The target is a TlpA family protein disulfide reductase from Sphaerotilaceae.

Target sequence: MDGGRWSLAPARGRPVLLNFWASWCEPCRAEMPSLELLAERHAAAGLEVLAVNFRETDAAIRRFLGVMPVSLPILRDADGGAAKAFGVRMFPTTVAIGRDGRVAWSAVGEADWTGALTRPWIAALLAG

Starting nanobody and first template, numbered sequentially along the chain: EVQLVESGGGLVQAGGSLRLSCVASGIILADYSIAWYRQPPGNERDWVATIEKKLLIQADSVKGRFTVSRDNAKNTLYLQMNSLEPEDTATYYCWDDNTEIWGQGTLVTVSS

Predicted complex (target, then binder):
């Protein structure tokens, strides 16, 4: 990460989840706790989970964090360029990037990241 | 007995759109994990997308161009394909993860 910006080059060799969210997005907020637990569970395996905020100001993000603390690293997509580059059209969307730096899959919609539905997708990402 | 019937395939020019349907009988689609696969001529079946409840998981090769939706009243799964490319030419199948039943497929041909 470069001065609060994230790039793929430093993350090479580690699987990454980019979670695209906004403070006005209720399903985004609803899945955050399970995403935090997923990150904790697989930190030793090198999984990096980043919360990418869509086009909100620092003040709006700080206000939201004052009400709902988030333990994940937060990146800003201030102009929406990251969302566009990854084809993100709805929130929440989680983009899974394999160890080779390539997108393996994306998940559109609220998920339980500790549940049975997502487990095989996470396992495949970690194996890769 | 469980049956899945795909339809909506055809010939389309590059840049065009098609909507495929998968009609199910013998199961209630809303309760199942349902996927779309495609088999290009002379190749193996490739996964396209899976939908379960409100969660859609999709392959990188088709994201942004294809969407999946469901009409529970008609017990039908839809694959909306936009911005089609010649590489999208394939027989498209729907597949039920729980019963492991395949449909007969519907051919999509994309010409340049």
């Amino acid at each position: 990460m470069d001065g609060g910006r994230w790039s793929l080059a430093p993350a090479r060799g580690r699987p990454v989840l980019l979670n695209f969210w906004a403070s006005w997005c209720e399903p985004c907020r609803a899945e955050m706790p399970s995403l935090e637990l997923l990150a904790e569970r697989h930190a030793a395996a090198g999984l990096e989970v980043l919360a990418v905020n869509f086009r909100e100001t620092d003040a709006a993000i700080r206000r939201f964090l004052g009400v709902m603390p988030v333990s994940l690293p937060i990146l800003r997509d201030a102009d929406g360029g990251a969302a566009k580059a990854f084809g993100v059209r709805m929130f929440p969307t989680t983009v899974a990037i394999g160890r080779d730096g390539r997108v393996a899959w994306s998940a559109v919609g609220e998920a339980d990241w500790t549940g049975a539905l997502t487990r095989p997708w996470i396992a495949a990402l970690l194996a890769g | 007995e469980v049956q899945l019937v795909e339809s909506g395939g055809g010939l389309v020019q590059a840049g065009g759109s098609l909507r495929l349907s998968c009609v199910a009988s013998g199961i209630i689609l809303a309760d199942y994990s349902i996927a779309w696969y495609r088999q290009p001529p002379g190749n193996e079946r490739d996964w396209v997308a899976t939908i379960e409840k409100k969660l859609l998981i999709q392959a990188d090769s088709v994201k942004g161009r294809f969407t999946v939706s469901r009409d529970n009243a008609k017990n039908t799964l839809y694959l909306q394909m936009n911005s089609l490319e010649p590489e999208d030419t394939a027989t498209y199948y729907c597949w039920d993860d729980n019963t492991e039943i395949w449909g007969q497929g519907t051919l999509v041909t994309v010409s340049s």

All structures and effects on binding described here come from computer prediction, not from laboratory measurement.

Problem: The binder's Leu56, in CDR2, rests against target Val108 and shares a backbone hydrogen bond with it. What happens on changing Leu56 to Glu?

Solution: Predicted affinity decreases, and the variant has no reliable placement on the target. A carboxylate is probably a poor neighbor for the nonpolar valine. The template keeps Leu56.

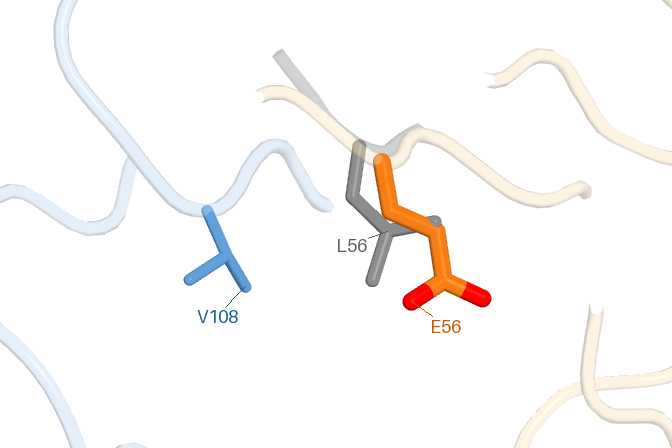
Leu56 to Glu beside target Val108, with the old side chain gray, the new one orange and the target's residues blue. These views use one predicted model apiece and draw its polar contacts as dashes; some don't hold up in repeat predictions, and the text doesn't count them.

Problem: Lys54, also in CDR2, only grazes target Val108 and Gly109. How does Lys54 to Val fare?

Solution: This variant is expected to be a weaker binder, with no dependable bound structure. The lysine's faint contacts do not explain the loss, though its charge may matter near the acidic target Glu110. Lys54 stays.

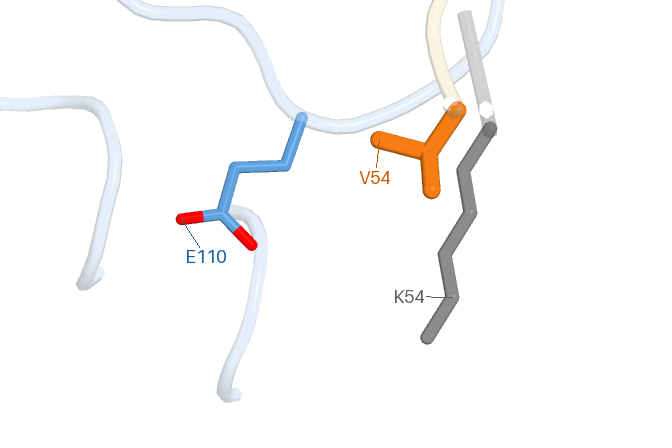
Lys54 to Val, shown with target Glu110.

Problem: In CDR2, Glu52 lies against target Leu117, and Ile57 against target Trp105 and Trp121. What follows from changing Glu52 to Thr and Ile57 to Ala together?

Solution: Predicted affinity increases, and this variant becomes the template. Thr52 scarcely reaches Leu117, while Ala57 sits against target Ala107 and Trp121. The binder's Ser33 now meets Leu117, its Trp47 meets Trp105 and its Thr50 meets Trp121. Binder Leu55 leaves Leu117, and binder Gln58 loses one hydrogen bond to target Ser106 but keeps the backbone one. Smaller, uncharged side chains may let the nanobody settle better on this hydrophobic surface, but neither change can be credited alone.

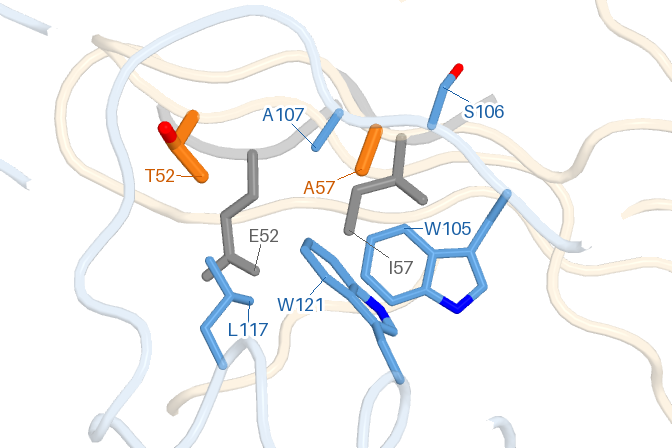
Glu52 to Thr and Ile57 to Ala, with target Trp105, Ser106, Ala107, Leu117 and Trp121.

Problem: The binder's Ala59, in CDR2, brushes target Ala104 and Trp105. What is the effect of Ala59 to Glu?

Solution: The change is predicted to be neutral. Glu59 makes the same faint contacts, suggesting that the position is open enough to accommodate a charge. The template is unchanged.

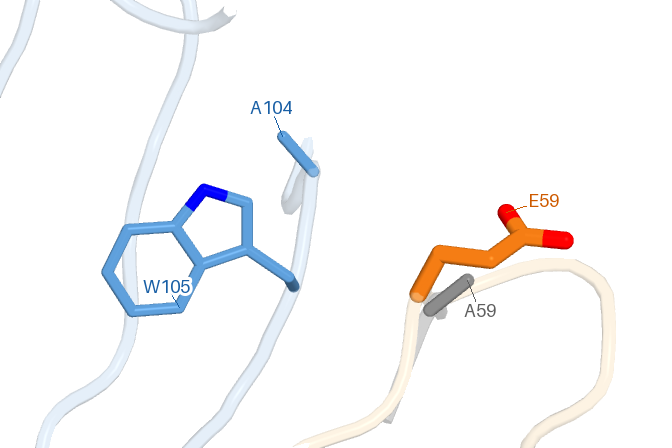
Ala59 to Glu near target Ala104 and Trp105.

Problem: At the same lightly held spot beside target Ala104 and Trp105, what does Ala59 to Val do?

Solution: Predicted affinity is higher, and Val59 enters the template. It still only skims those two residues, so contacts do not account for the gain. Valine favors an extended backbone and may steady the stretch of CDR2 that pairs with the target's strand.

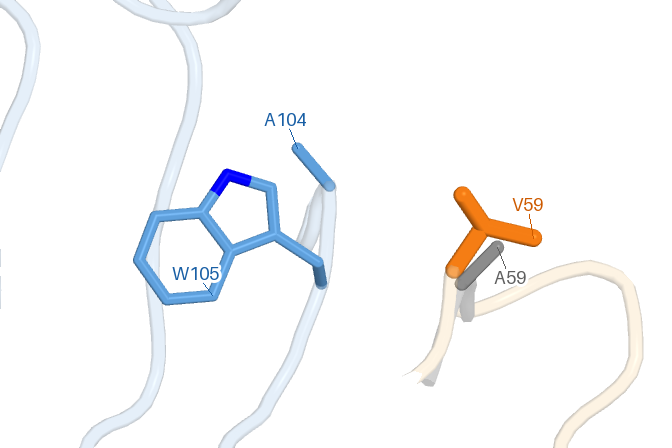
Ala59 to Val near target Ala104 and Trp105.

Problem: In the current template, Leu56 holds target Val108 through a backbone hydrogen bond alone. How does Leu56 to Met compare?

Solution: The change is predicted to be tolerated, with no clear gain, so Leu56 remains. Met56 keeps the hydrogen bond. Another nonpolar side chain apparently serves here, whereas the charged Glu did not in the starting design.

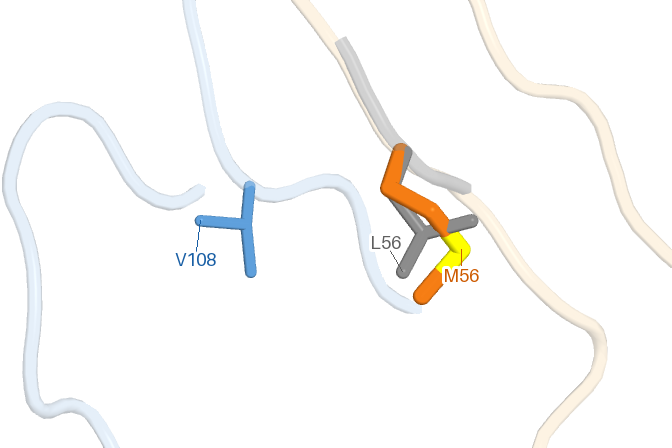
Leu56 to Met beside target Val108.

Problem: In CDR2, Thr50 contacts target Leu117 and Trp121, while Leu55 nestles among target Ala107, Gly109, Glu110, Ala111 and Trp121. What comes of Thr50 to Ile with Leu55 to Ile?

Solution: Predicted affinity is much lower, and the pair is dropped. No trustworthy complex emerges. Isoleucine branches closer to the backbone than leucine and may fit badly in that enclosed site, but this variant cannot separate the two changes.

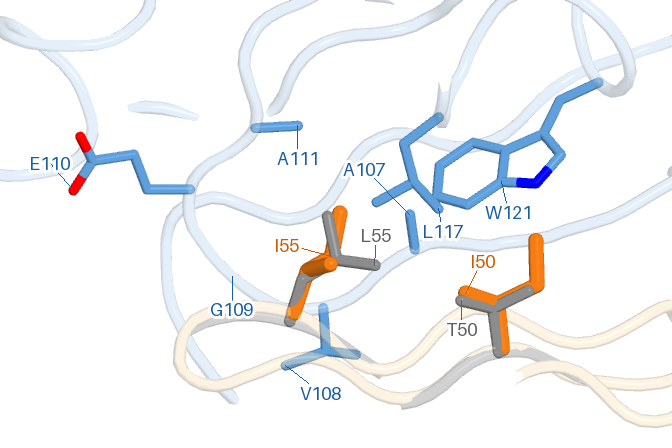
Thr50 to Ile and Leu55 to Ile, with target Ala107 through Ala111, Leu117 and Trp121.

Problem: Thr50 faces the hydrophobic target residues Leu117 and Trp121. What is the result of Thr50 to Phe?

Solution: The change is predicted to be strongly deleterious, and Thr50 is retained. Phe50 still touches both residues, so the loss is not one of contact. The rigid ring may be too bulky to sit comfortably between the proteins.

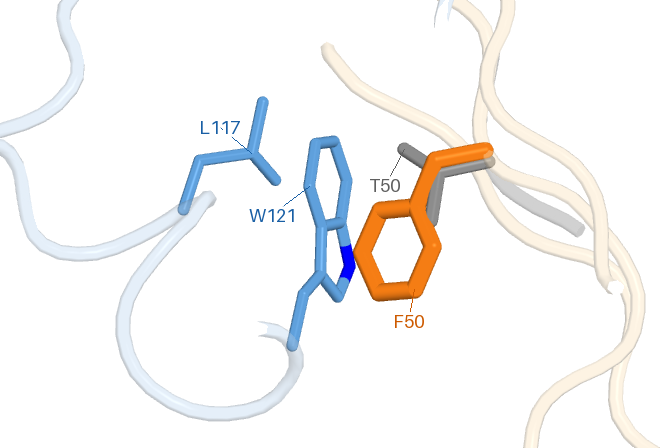
Thr50 to Phe against target Leu117 and Trp121.

Problem: Gln58, in CDR2, forms a backbone hydrogen bond with target Ser106. How does the design respond to Gln58 to Ser?

Solution: Predicted affinity is about the same, and the template keeps Gln58. Ser58 makes the same bond, which suggests that the main chain does the work at this position.

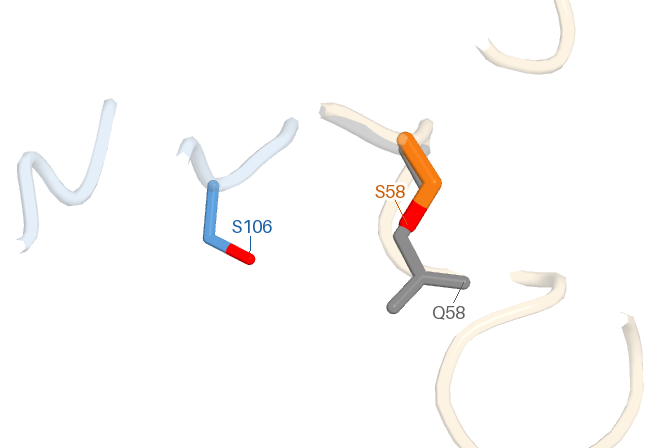
Gln58 to Ser beside target Ser106.

Problem: With Thr50 lying against target Leu117 and Trp121, what does Thr50 to Ile do on its own?

Solution: The variant is expected to be a weaker binder and is set aside. Ile50 reaches both residues, but even this modest growth, or the loss of the hydroxyl, seems unwelcome. The drop is smaller than when Leu55 to Ile accompanied it, implying that the change at 55 did further harm there.

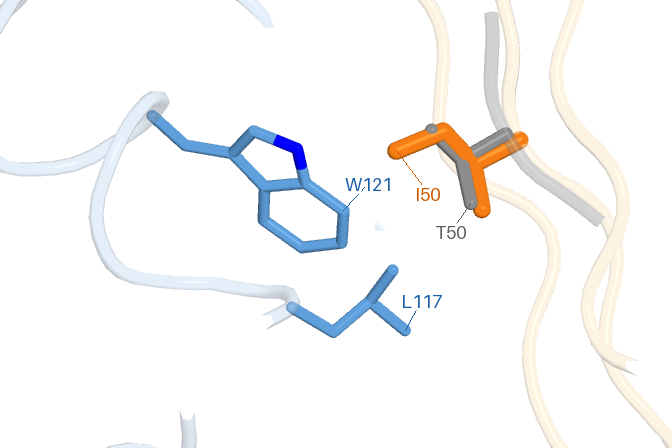
Thr50 to Ile against target Leu117 and Trp121.

Problem: The binder's Leu56 and Gln58 make backbone hydrogen bonds to target Val108 and Ser106, respectively. What happens with Leu56 to Ile plus Gln58 to Ser?

Solution: The pair is predicted to be neutral, leaving the template as it is. Both bonds persist, as fits a strand pairing that accepts some variety in its side chains.

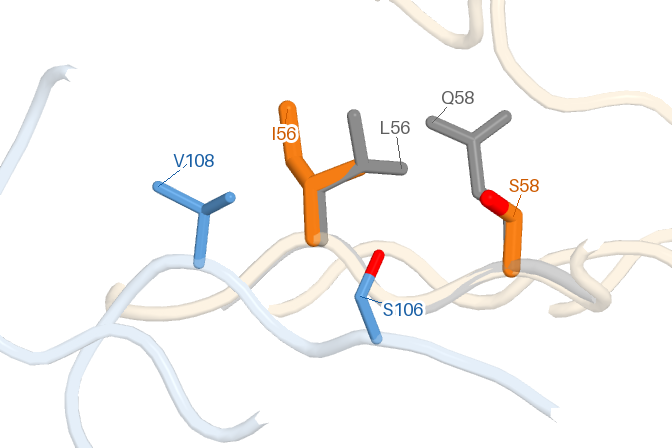
Leu56 to Ile and Gln58 to Ser, with target Ser106 and Val108.

Problem: In the present template, Lys54 lies along target Glu110, forming a salt bridge and a backbone hydrogen bond with it. What is the effect of Lys54 to Met?

Solution: Predicted affinity decreases, so Lys54 stays. Met54 preserves the backbone bond and the side-chain contact but cannot form the salt bridge. The positive charge is probably what counts, in keeping with the earlier result for Val.

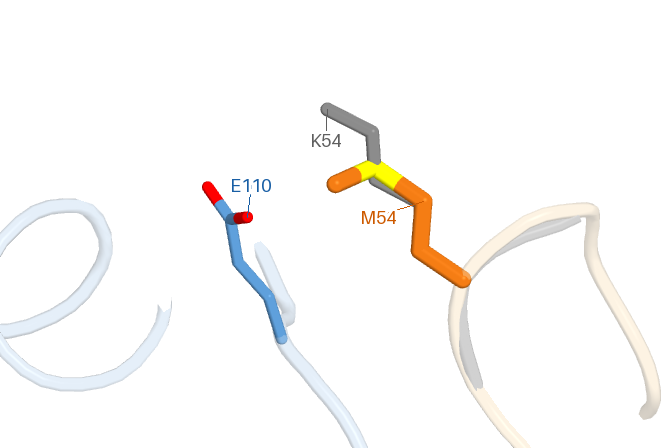
Lys54 to Met beside target Glu110.

Problem: The binder's Ala57 is tucked against target Ala107 and Trp121. How does Ala57 to Glu fare?

Solution: The change is predicted to be severely damaging and is not kept. The binding arrangement becomes uncertain. Glutamate would likely push both bulk and an unpaired charge into a tight, nonpolar space.

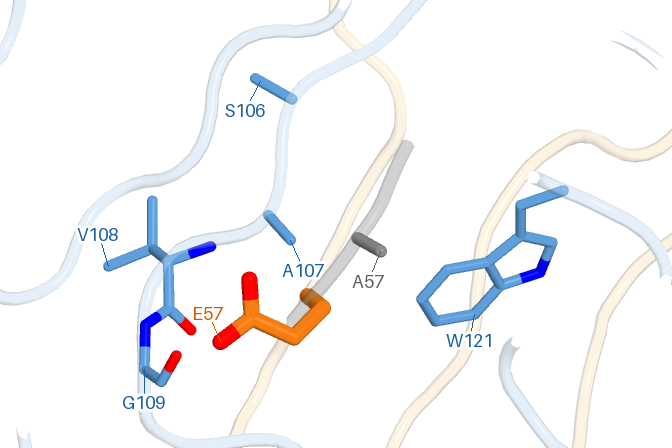
Ala57 to Glu, laid onto the template's pose, with target Ser106 through Gly109 and Trp121.

Problem: Returning to Thr50 and its contacts with target Leu117 and Trp121, what does Thr50 to Trp bring?

Solution: Predicted affinity is lower, and the template stands. Trp50 touches both residues, but the binder's Ser33 and Asp97 lose contact with Leu117, perhaps because the ring crowds them away. Trp costs less than the smaller Phe, so size alone does not set the penalty.

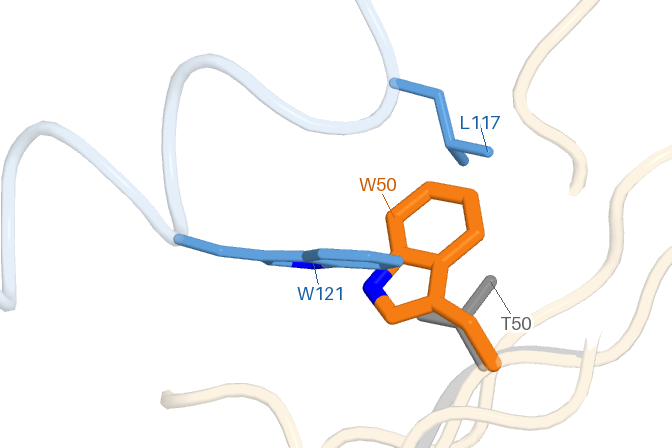
Thr50 to Trp against target Leu117 and Trp121.

Problem: Thr50 meets target Leu117 and Trp121, while the binder's Val59 grazes target Ala104 and Trp105. What follows from Thr50 to Ile with Val59 to Gly?

Solution: This is expected to be a much weaker binder, and it is discarded. No convincing bound structure is found. The loss exceeds that of Ile50 alone, so flexible glycine probably adds harm by loosening the paired strand.

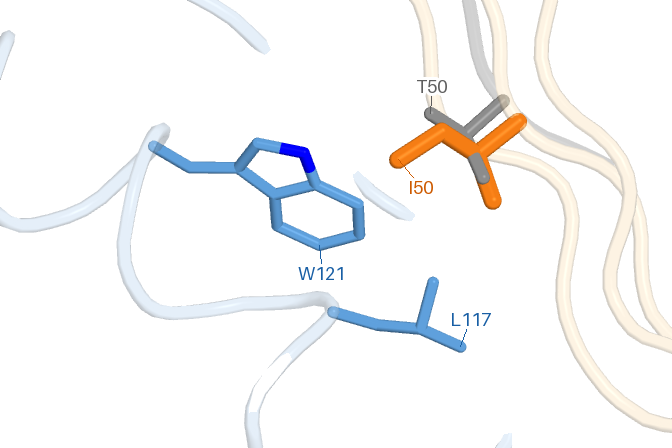
The Thr50 to Ile change of this variant, with target Leu117 and Trp121.

Problem: Ser33, in CDR1, touches target Leu117, and Thr50 touches both Leu117 and Trp121. What is the outcome of Ser33 to Thr with Thr50 to Gln?

Solution: Predicted affinity decreases sharply, and neither change is adopted. The nanobody can no longer be placed with confidence. Both side chains grow near Leu117, so crowding is plausible, though the share of each is unknown.

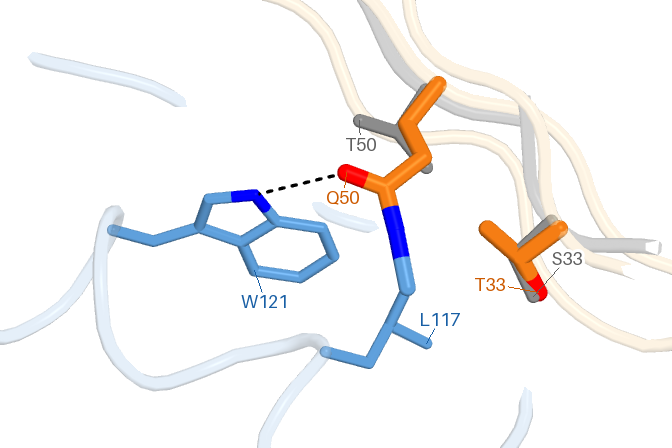
Ser33 to Thr and Thr50 to Gln, with target Leu117 and Trp121.

Problem: Asp97, in CDR3, rests on target Leu117. What does Asp97 to His do?

Solution: The change is predicted to be beneficial, and His97 joins the template. It covers target Ala116 as well as Leu117, while binder Ser33 and Thr50 give up their contacts with Leu117. A largely uncharged ring probably suits this nonpolar stretch of helix better than a carboxylate does.

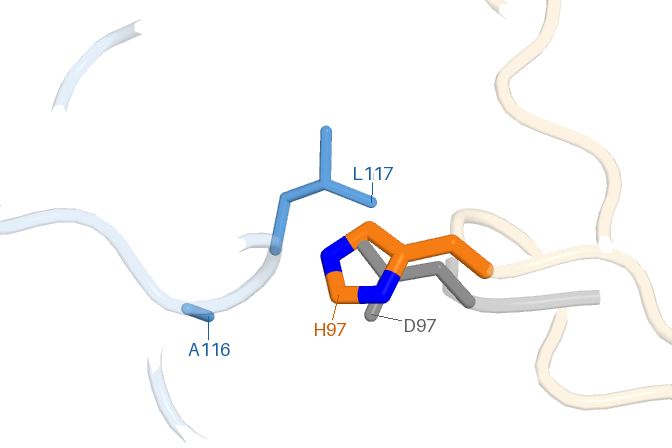
Asp97 to His against target Ala116 and Leu117.

This last template is the best design overall, carrying Glu52 to Thr, Ile57 to Ala, Ala59 to Val and Asp97 to His. Its predicted affinity is much higher than that of the starting nanobody, although confidence in the modelled interface is only moderate.

Final sequence: EVQLVESGGGLVQAGGSLRLSCVASGIILADYSIAWYRQPPGNERDWVATITKKLLAQVDSVKGRFTVSRDNAKNTLYLQMNSLEPEDTATYYCWDHNTEIWGQGTLVTVSS

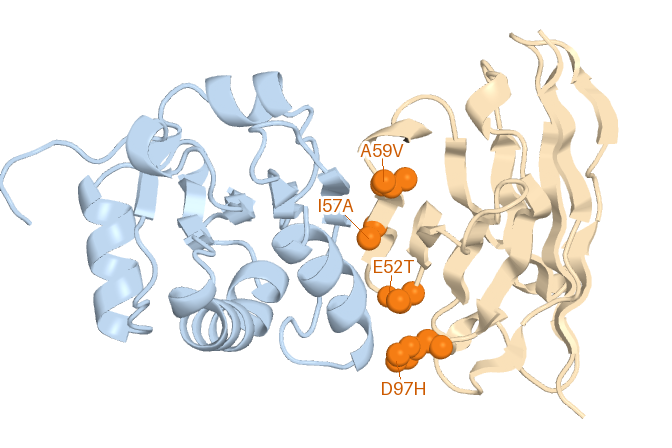
The whole final complex, with the target pale blue, the binder pale orange and the side chains that differ from the start as orange spheres.

The predictions favor a binder that runs alongside the target's strand, with backbone hydrogen bonds from binder positions 54, 56, 58 and 60 to target Glu110, Val108, Ser106 and Ala104. Position 54 does best with positively charged Lys facing Glu110. Position 56 accepts Leu, Met or Ile, position 58 accepts Gln or Ser, and position 59 prefers Val. In the framework, Asp60 also rests on target Val103 and Ala104, and Lys63 bonds to the backbone of target Phe86, though neither was varied.

Next to the strand, the target's hydrophobic surface around Trp121 is covered by the binder's Trp47, Thr50, Leu55 and Ala57. The predictions favor small side chains at 50 and 57, Leu at 55, and His over Asp at 97, against target Ala116 and Leu117. Thr at 52 belongs to the favored design but was tested only together with Ala57. The choices to avoid are a negative charge at 56 or 57, loss of the positive charge at 54, anything larger than Thr at 50 and, on less direct evidence, Ile at 55 or Gly at 59.